Edits to a nanobody against a bacterial NUDIX hydrolase

The target was a bacterial NUDIX hydrolase, with the sequence: MQPYQESLFPVSIKGIVQISDKILLLKNEREEWELPGGKLEKGETPEECLIREMYEETQIASSVQGIIDAWLYRIGAKEILIVTYLMKVEPASSQTIKVSHEHKEIGMFSLNEIAELNMPMGYKTSIGRAVGRVINPV

The starting nanobody, numbered sequentially along the chain rather than by an antibody scheme, was: QVQLVESGGGLVQSGDSLRLSCTASGRISGIYDMGWYRQAPGKRRELVADIDSDGSLDYADSVKGRFTISRDNTKDTVYLQMNSLKPEDTAVYYCNAIRLWAMLEYWGKGTQVTVSS

Predicted starting complex, target first:
């Protein structure tokens, strides 16, 4: 028997933050909206990654409430495993939201607005699951 | 934001070689995974060769041993050396740049390669 070849997937941890019934999103340089988060680094848990990424991107102190889903984001011939968490922010930190240099702006959107945003459907699906609404029922 | 310009395509005979170039409008060293894709008429676009930001290489099975991807970081240019060309290699060849962790992807406009028997 031939030994099995490893399959290695990059992992990105994304966080859903709801403040005053709106969802926190970041706009990238292609004018697309995305959930906050990023690369899982060696030696950190997914929760630690997300808390770190949230602070780096928005300066919001936060904690993880629970996992929402996992799905594959396809880009070129590459696949990234996206793991999505629901987050909670501390009330004091929500008063000081700053965008990182990696993003053009921060936005807060209602679910109705999110349905129309220039944003991958996978993120919209994850947001719907997190808030108990179905944007595209199955 | 990065703009990509391909060059070096053309009409050649079976067995010939071609070298494609893709020049980026900005710095690609250590930031982008760079790749070549191709699309033949009636087929889906497929990966030909990729060179990751750390230098790791990947090739489609159909081109292994015949094609070589390389990068010149001082010129922000990626090359595809295509040897022993076959009629099956006929396609539009596209340069691609990916910032994997930002989930950003950029494409060139493509260059035609036609290999006659």
């Amino acid at each position: 028997m031939q030994p099995y070849q490893e399959s290695l997937f990059p992992v990105s941890i994304k966080g859903i933050v709801q403040i005053s019934d709106k969802i926190l999103l970041l706009k990238n340089e292609r004018e697309e909206w995305e959930l906050p988060g990023g690369k899982l680094e060696k030696g950190e848990t997914p929760e630690e990654c997300l808390i770190r990424e949230m602070y780096e991107e928005t300066q919001i102190a936060s904690s993880v409430q629970g996992i929402i889903d996992a799905w594959l984001y396809r880009i070129g011939a590459k696949e990234i495993l996206i793991v999505t968490y629901l987050m909670k922010v501390e009330p004091a930190s929500s008063q000081t939201i700053k965008v990182s240099h990696e993003h053009k702006e921060i936005g807060m959107f209602s679910l109705n607005e999110i349905a129309e945003l220039n944003m991958p459907m996978g993120y919209k699906t994850s947001i719907g699951r997190a808030v108990g609404r179905v944007i595209n029922p199955v | 934001q990065v703009q990509l310009v391909e060059s070096g395509g053309g009409l050649v005979q079976s067995g010939d070689s071609l070298r494609l170039s893709c020049t980026a409008s900005g710095r690609i060293s250590g930031i982008y995974d760079m790749g070549w894709y191709r699309q033949a008429p009636g087929k889906r676009r497929e990966l030909v060769a990729d060179i990751d930001s750390d230098g790791s290489l990947d090739y489609a099975d159909s081109v292994k041993g015949r094609f070589t991807i390389s990068r010149d970081n001082t010129k922000d240019t990626v090359y595809l050396q295509m040897n022993s060309l076959k009629p099956e290699d006929t396609a539009v060849y596209y340069c691609n740049a990916i910032r994997l962790w930002a989930m950003l992807e950029y494409w060139g406009k493509g260059t035609q390669v036609t290999v006659s028997s």

None of these nanobodies was made or assayed, and all structures and binding effects are computed predictions.

The first mutant carried Tyr106Ser in CDR3 and was predicted to bind about as well as the starting design. The tyrosine had hydrogen-bonded to target Glu29 and rested against target Arg30, whereas the short serine kept no lasting contact. Binder Asp52 also lost its salt bridge to target Lys78, and binder Leu104 left target Asn28. These contacts appeared dispensable, and the starting design remained the baseline.

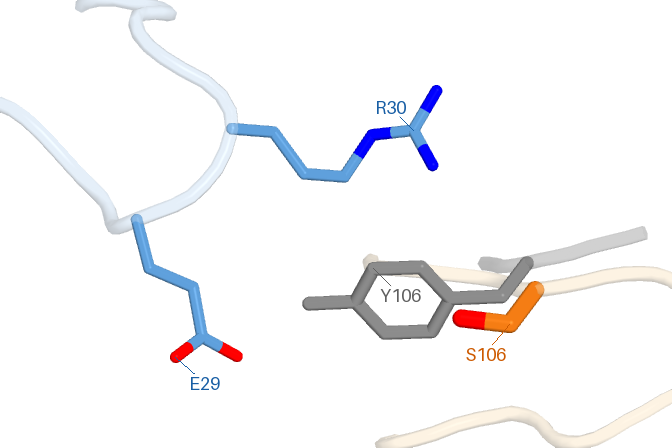
Tyr106Ser beside target Glu29 and Arg30, with the old side chain in gray, the new one in orange and target residues in blue. The close-ups each come from a single predicted structure, whose polar contacts are dashed; a bond that most other predictions lack is treated as absent in the text.

The next mutant combined Met103Leu and Glu105Gln, both in CDR3, and the pair was expected to enhance affinity. Met103 had lain against target Tyr73, Ile80 and Ile82; leucine kept Tyr73 and Ile80 and reached Tyr123 in place of Ile82. Gln105 retained the glutamate's contact with target Ile75 and its hydrogen bond to the Gly76 backbone, and added a hydrogen bond from its own backbone to target Arg30. A better hydrophobic fit or the removal of a charge beside Ile75 could have helped, but neither edit was tried alone. This mutant became the baseline.

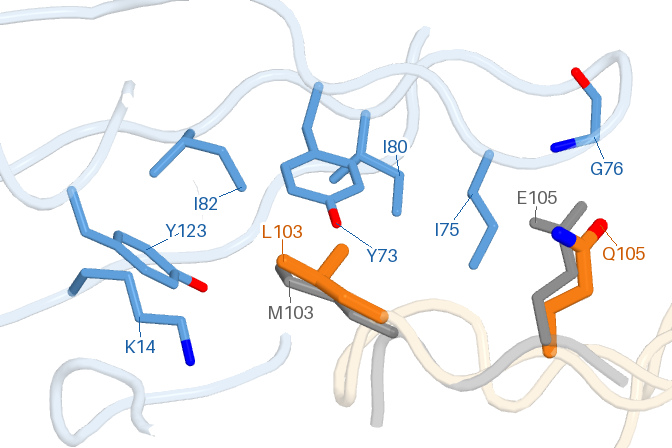
Met103Leu and Glu105Gln among target residues including Tyr73, Ile75, Gly76, Ile80, Ile82 and Tyr123.

With Leu104Ile in CDR3, the nanobody was predicted to bind better. Both isomers sat against target Asn28, Glu29 and Arg30, so the local contacts did not explain the gain. Elsewhere, binder Tyr32 formed a hydrogen bond to target Glu29, and binder Leu103 drew away from target Ile80. Isoleucine branches closer to the backbone and may have settled the loop slightly differently. The edit was carried into the baseline.

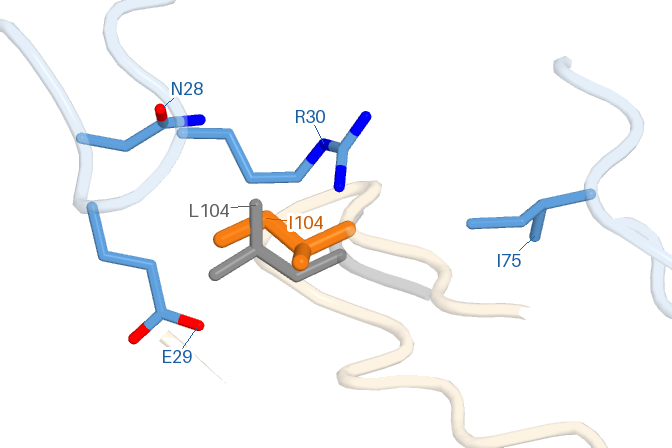
Leu104Ile with target Asn28, Glu29, Arg30 and Ile75.

Tyr32Asp, in CDR1, was expected to reduce affinity sharply. The tyrosine's hydrogen bond to target Glu29 disappeared, and aspartate found no stable partner. Binder Asp50 and Ile98 lost their contacts with target Lys78, and binder Tyr37 no longer rested on target Ala77. New contacts from binder Asp50, Trp101 and Leu103 did not compensate. An acid near Glu29 was plausibly repelled, and losing the ring may also have unsettled neighboring loops. Tyr32 was kept.

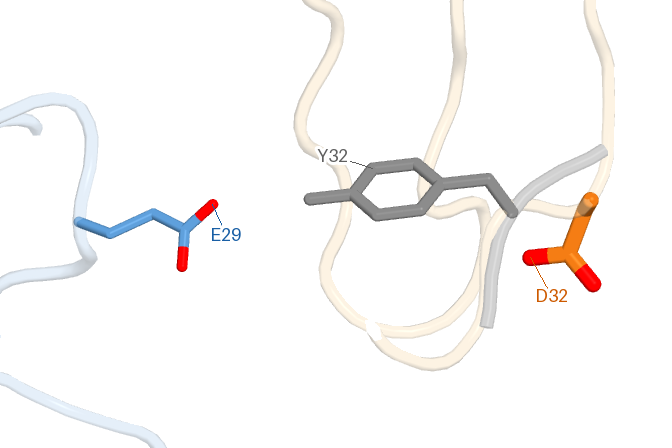
Tyr32Asp near target Glu29.

Asp52Glu, in CDR2, left predicted affinity essentially unchanged. Glutamate formed the same salt bridge to target Lys78 as aspartate had. The long, flexible lysine could presumably meet a carboxylate at either distance, so the extra methylene offered nothing. The baseline stayed as it was.

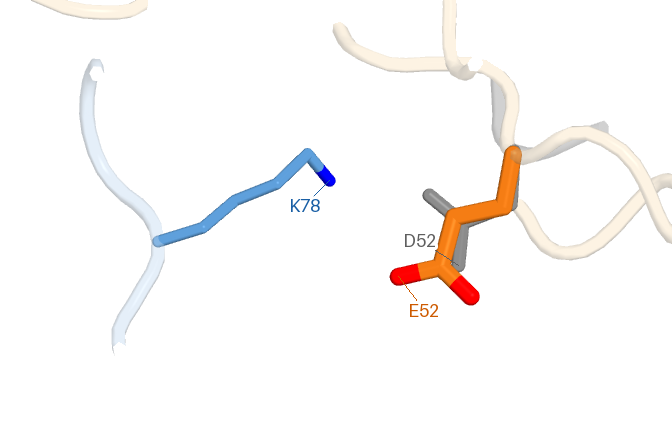
Asp52Glu and target Lys78.

The Ile98Ala mutant, edited in CDR3, was predicted to bind far worse. Isoleucine had been nestled against target Ile75 and Lys78, and with alanine no reliable binding arrangement emerged. A methyl group probably could not fill the space between target Ile75 and the hydrocarbon stem of the lysine, although the uncertain structure left this an inference. Ile98 was retained.

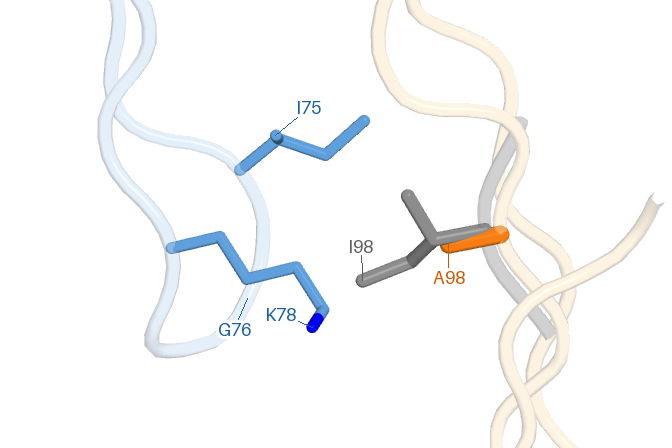
Ile98Ala with target Ile75, Gly76 and Lys78, the mutant overlaid on the earlier design's pose.

For Tyr106Phe in CDR3, no clear change in affinity was expected. Removing the hydroxyl removed the hydrogen bond to target Glu29; the ring still touched Glu29 but no longer Arg30. Together with the earlier serine result, this suggested that position 106 contributed little, perhaps because water could readily replace its hydrogen bond. The baseline kept tyrosine.

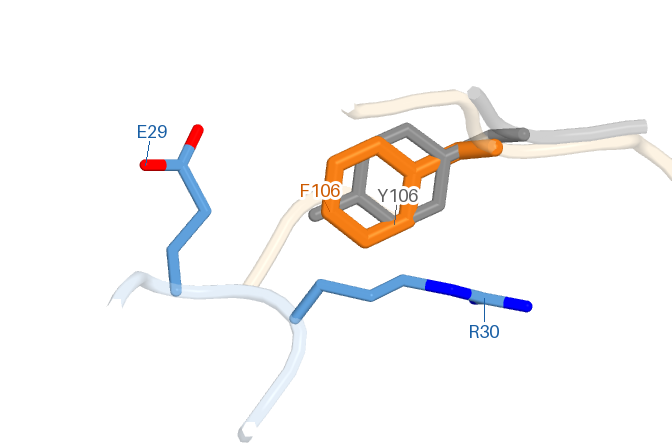
Tyr106Phe alongside target Glu29 and Arg30.

Trp101Phe, in CDR3, was expected to enhance affinity. Tryptophan had contacted target Pro10, Ser12, Lys39 and Ile80 and hydrogen-bonded to the backbone of Val11. Phenylalanine could not make that bond, but it kept the other contacts and lay directly against Val11. Binder Gln105 meanwhile lost its hydrogen bond to the target Gly76 backbone. The smaller ring seemed to fit this largely nonpolar site well enough to outweigh the lost polar bonds. This mutant became the new baseline.

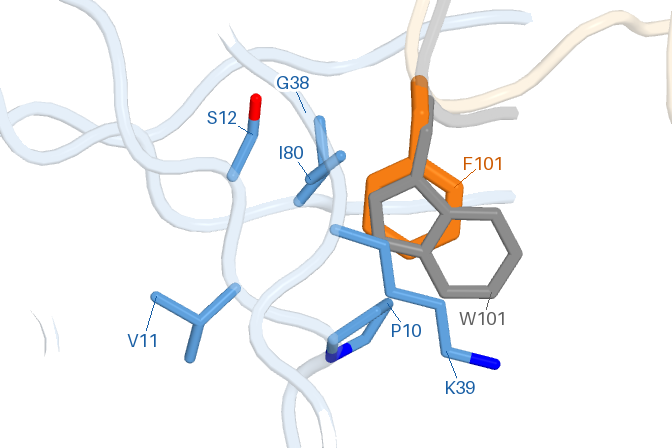
Trp101Phe amid target Pro10, Val11, Ser12, Gly38, Lys39 and Ile80.

The CDR1 edit Ile28Leu gave a mutant predicted to bind much like the baseline. Neither side chain made a persistent contact with the target, consistent with a conservative swap away from the interface. Binder Gln105 regained its hydrogen bond to target Gly76 without evident benefit. The edit was not kept.

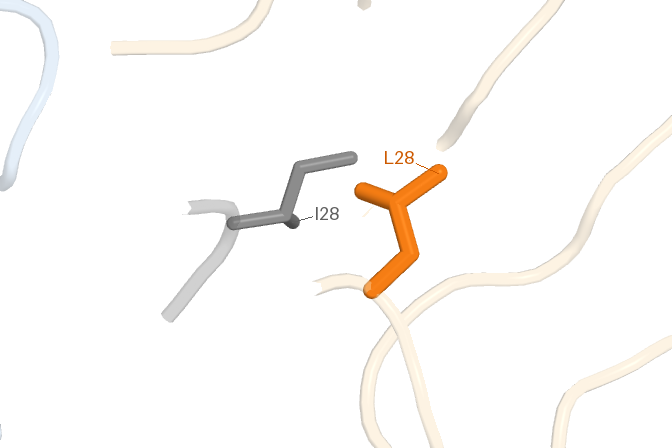
Ile28Leu, with the old binder overlaid on the new pose and no target residue near enough to be drawn.

A mutant pairing Ser29Glu in CDR1 with Phe101Ile in CDR3 was predicted to bind much worse. Binder Ser29 had only grazed target Glu29 and His103, while Phe101 had filled the site around target Pro10, Val11, Ser12, Lys39 and Ile80. The mutant could not be placed on the target with confidence. One edit brought an acid toward target Glu29 and the other replaced a flat ring with a smaller, branched side chain, so either or both could have been responsible. Both were dropped.

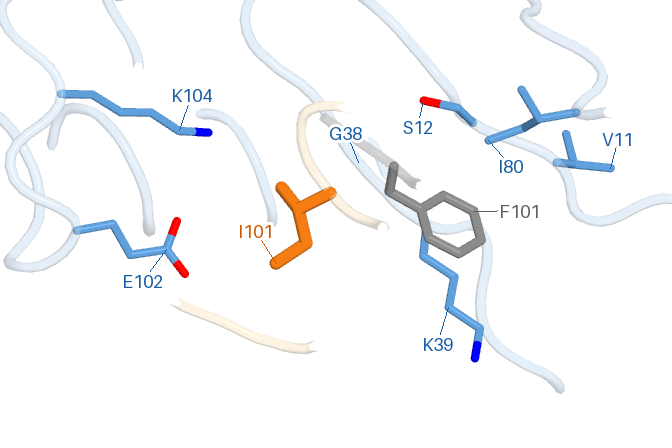
Phe101Ile with target residues including Val11, Ser12, Lys39 and Ile80, the mutant overlaid on the earlier design's pose.

Ile104His, in CDR3, was expected to leave affinity about where it was. In this baseline the isoleucine touched target Asn28 and Arg30, and histidine kept only Arg30. Binder Arg99 came close to the like-charged target Arg30, and binder Leu103 reached target Pro120. Binder Phe101 lost contact with target Val11, and the hydrogen bonds from binder Gln105 to Arg30 and Tyr106 to Glu29 disappeared. The contacts did not explain the neutral result, but this polar stretch of the target apparently did not demand an aliphatic partner. Ile104 stayed.

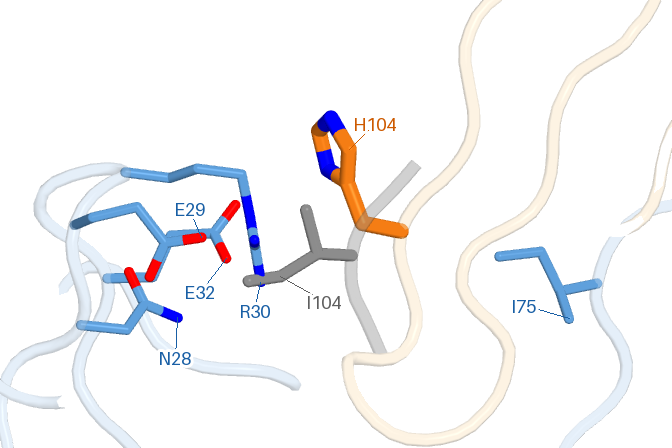
Ile104His next to target Asn28, Glu29, Arg30, Glu32 and Ile75.

A large reduction in affinity was expected from Asp33Lys in CDR1. The aspartate had lain against target Lys78 and formed a salt bridge with it. The mutant was modelled in a different pose, with its new lysine against target Arg129 and hydrogen-bonded to the backbone of Gly128, Arg129 and Val131. Reversing the charge probably made the original site repulsive, and the new contacts were best read as a sign of displacement. Asp33 remained in the baseline.

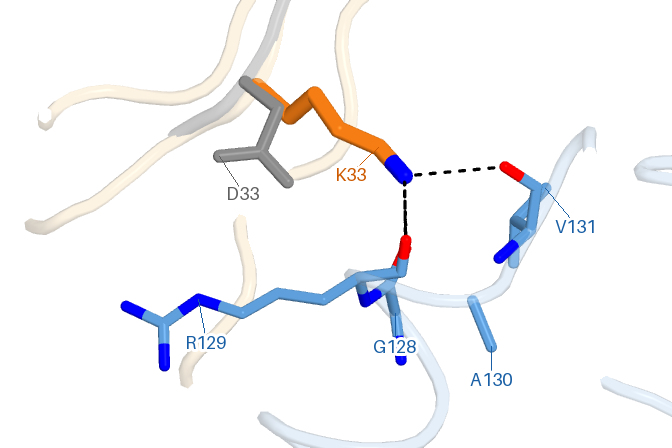
Asp33Lys with target Gly128, Arg129, Ala130 and Val131, the old binder overlaid on the new pose.

With Phe101Gly in CDR3, the nanobody was predicted to bind far worse. Where the ring had pressed against target Pro10, Val11, Ser12, Lys39 and Ile80, glycine only brushed Ser12, Lys14, Lys39 and Ile80. The return of the hydrogen bond between binder Gln105 and target Gly76 did not make up for it. Glycine likely left the site empty and loosened the loop, supporting the importance of a bulky side chain here. Phenylalanine was kept.

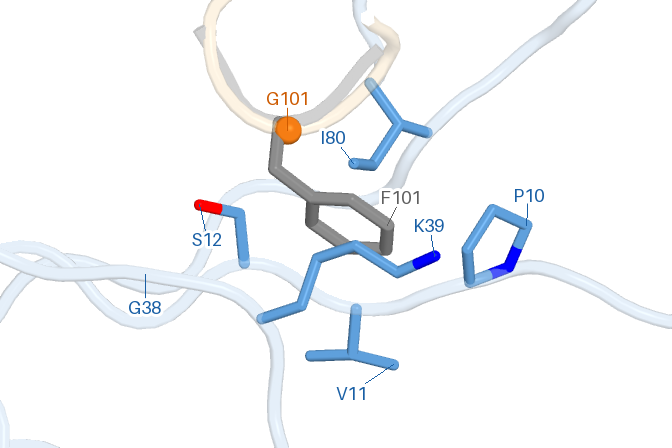
Phe101Gly at the site formed by target Pro10, Val11, Ser12, Gly38, Lys39 and Ile80.

Ala102Asp, also in CDR3, was expected to reduce affinity. Alanine had made only glancing contact with target Asn28 and Glu34, and aspartate put a negative charge close to Glu34. Binder Leu103 lost its contact with target Ile82, while binder Gln105 again bonded to target Gly76. Repulsion between the carboxylates was the likeliest cause, showing how a residue with little contact can still be restricted by its neighbors. The edit was discarded.

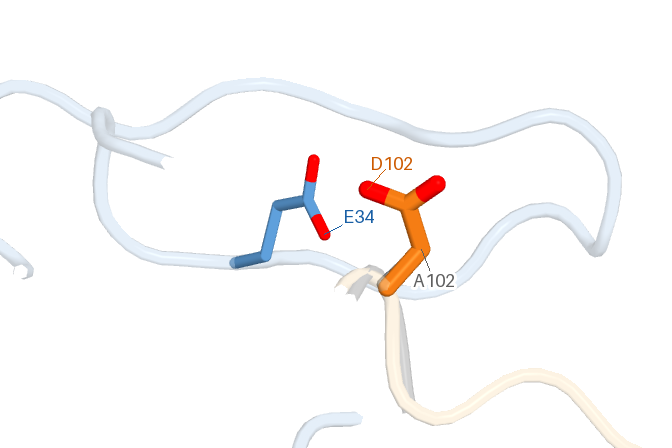
Ala102Asp facing target Glu34.

The mutant with both Leu100Met and Leu103Ile in CDR3 was predicted to bind far worse. Met100 preserved the leucine's contacts with target Pro10, Lys78 and Ile80. Ile103 kept target Tyr73 and picked up Ile80, but lost Ile82 and Tyr123. Binder Gln105 recovered its bond to target Gly76. The altered branching at 103 may have fitted poorly, though a cost from the more flexible methionine could not be excluded. The baseline kept both leucines.

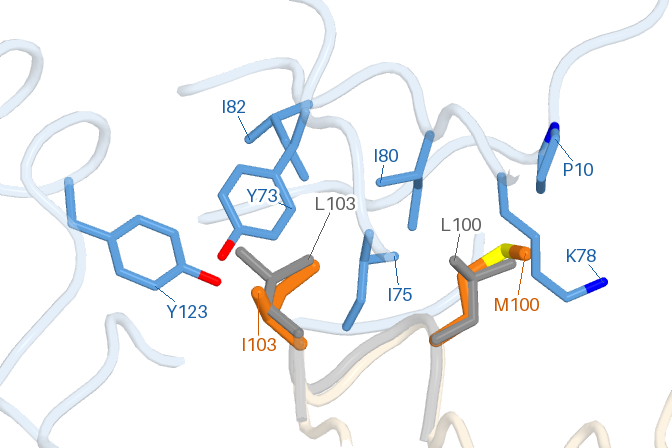
Leu100Met and Leu103Ile with target Pro10, Tyr73, Ile75, Lys78, Ile80, Ile82 and Tyr123.

Leu103Trp, in CDR3, was expected to reduce affinity severely. Leucine had fitted among target Tyr73, Ile82 and Tyr123, whereas the tryptophan mutant yielded no dependable model of the complex. The indole was probably too large for a site that had accommodated methionine and leucine. The edit was not adopted.

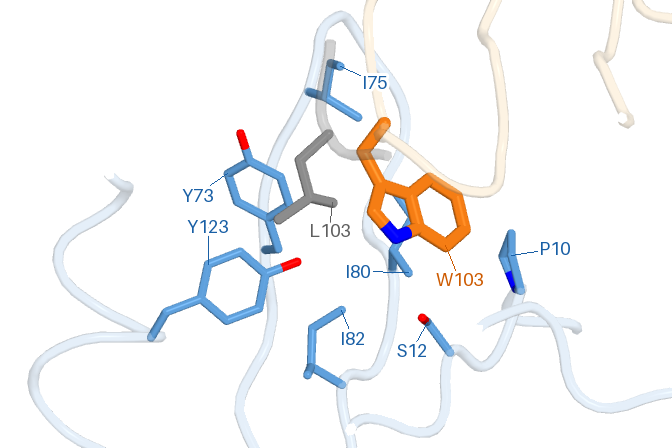
Leu103Trp with target residues including Tyr73, Ile80, Ile82 and Tyr123, the larger site around them also drawn with Pro10, Ser12 and Ile75.

The Asp50Ser mutant, edited in CDR2, was predicted to bind worse. Aspartate had formed a salt bridge with target Lys78, and the neutral, shorter serine made no sustained contact. The loss suggested that this charge pair contributed even with binder Asp33 still available to the same lysine. Asp50 was retained.

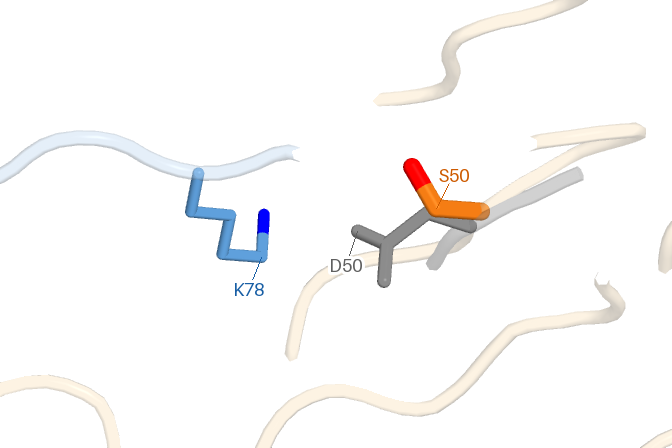
Asp50Ser near target Lys78.

The best design overall carried Trp101Phe, Met103Leu, Leu104Ile and Glu105Gln, all in CDR3. It was predicted to bind far better than the starting nanobody, with moderate confidence in the modelled interface. Its sequence was: QVQLVESGGGLVQSGDSLRLSCTASGRISGIYDMGWYRQAPGKRRELVADIDSDGSLDYADSVKGRFTISRDNTKDTVYLQMNSLKPEDTAVYYCNAIRLFALIQYWGKGTQVTVSS

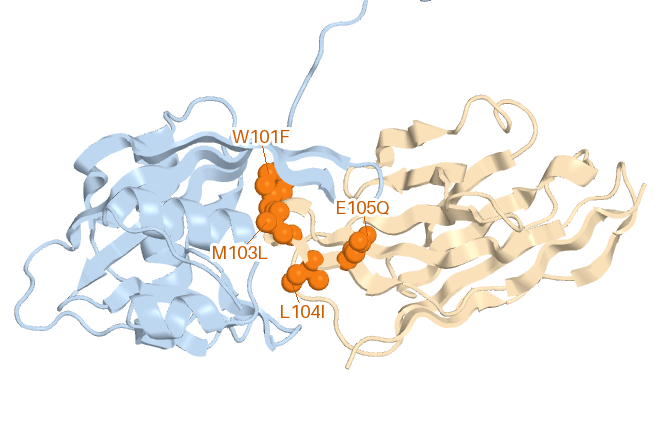
The final complex, with the target in pale blue, the binder in pale orange and side chains that differ from the start as orange spheres.

The predictions favored a binder that met target Lys78 with acids, at binder Asp33 and Asp50, and covered the adjacent nonpolar surface with well-sized CDR3 side chains. Position 98 needed more than a methyl group against target Ile75 and Lys78. Position 101 favored an aromatic ring near target Pro10, Val11 and Ile80, with phenylalanine ahead of tryptophan. Position 103 suited a medium-sized hydrophobic residue such as leucine among target Tyr73, Ile82 and Tyr123. Binder Leu100 lay against target Pro10, Lys78 and Ile80, and Gln105 against Ile75, but neither was varied alone. The framework contacts of Tyr37 and Leu47 around target Ala77, and the salt bridges from binder Arg99 to target Glu29 and Glu102, went untested.

The predictions were more permissive elsewhere in the binder. Position 52 accepted either acid, 28 accepted leucine, and 106 accepted serine or phenylalanine. At 104, isoleucine outdid leucine and histidine did about as well as isoleucine. They disfavored a positive charge at 33, loss of the acid at 50, new acids at 32 and 102 near target Glu29 and Glu34, removal of bulk at 98 or 101, and a side chain as large as tryptophan at 103.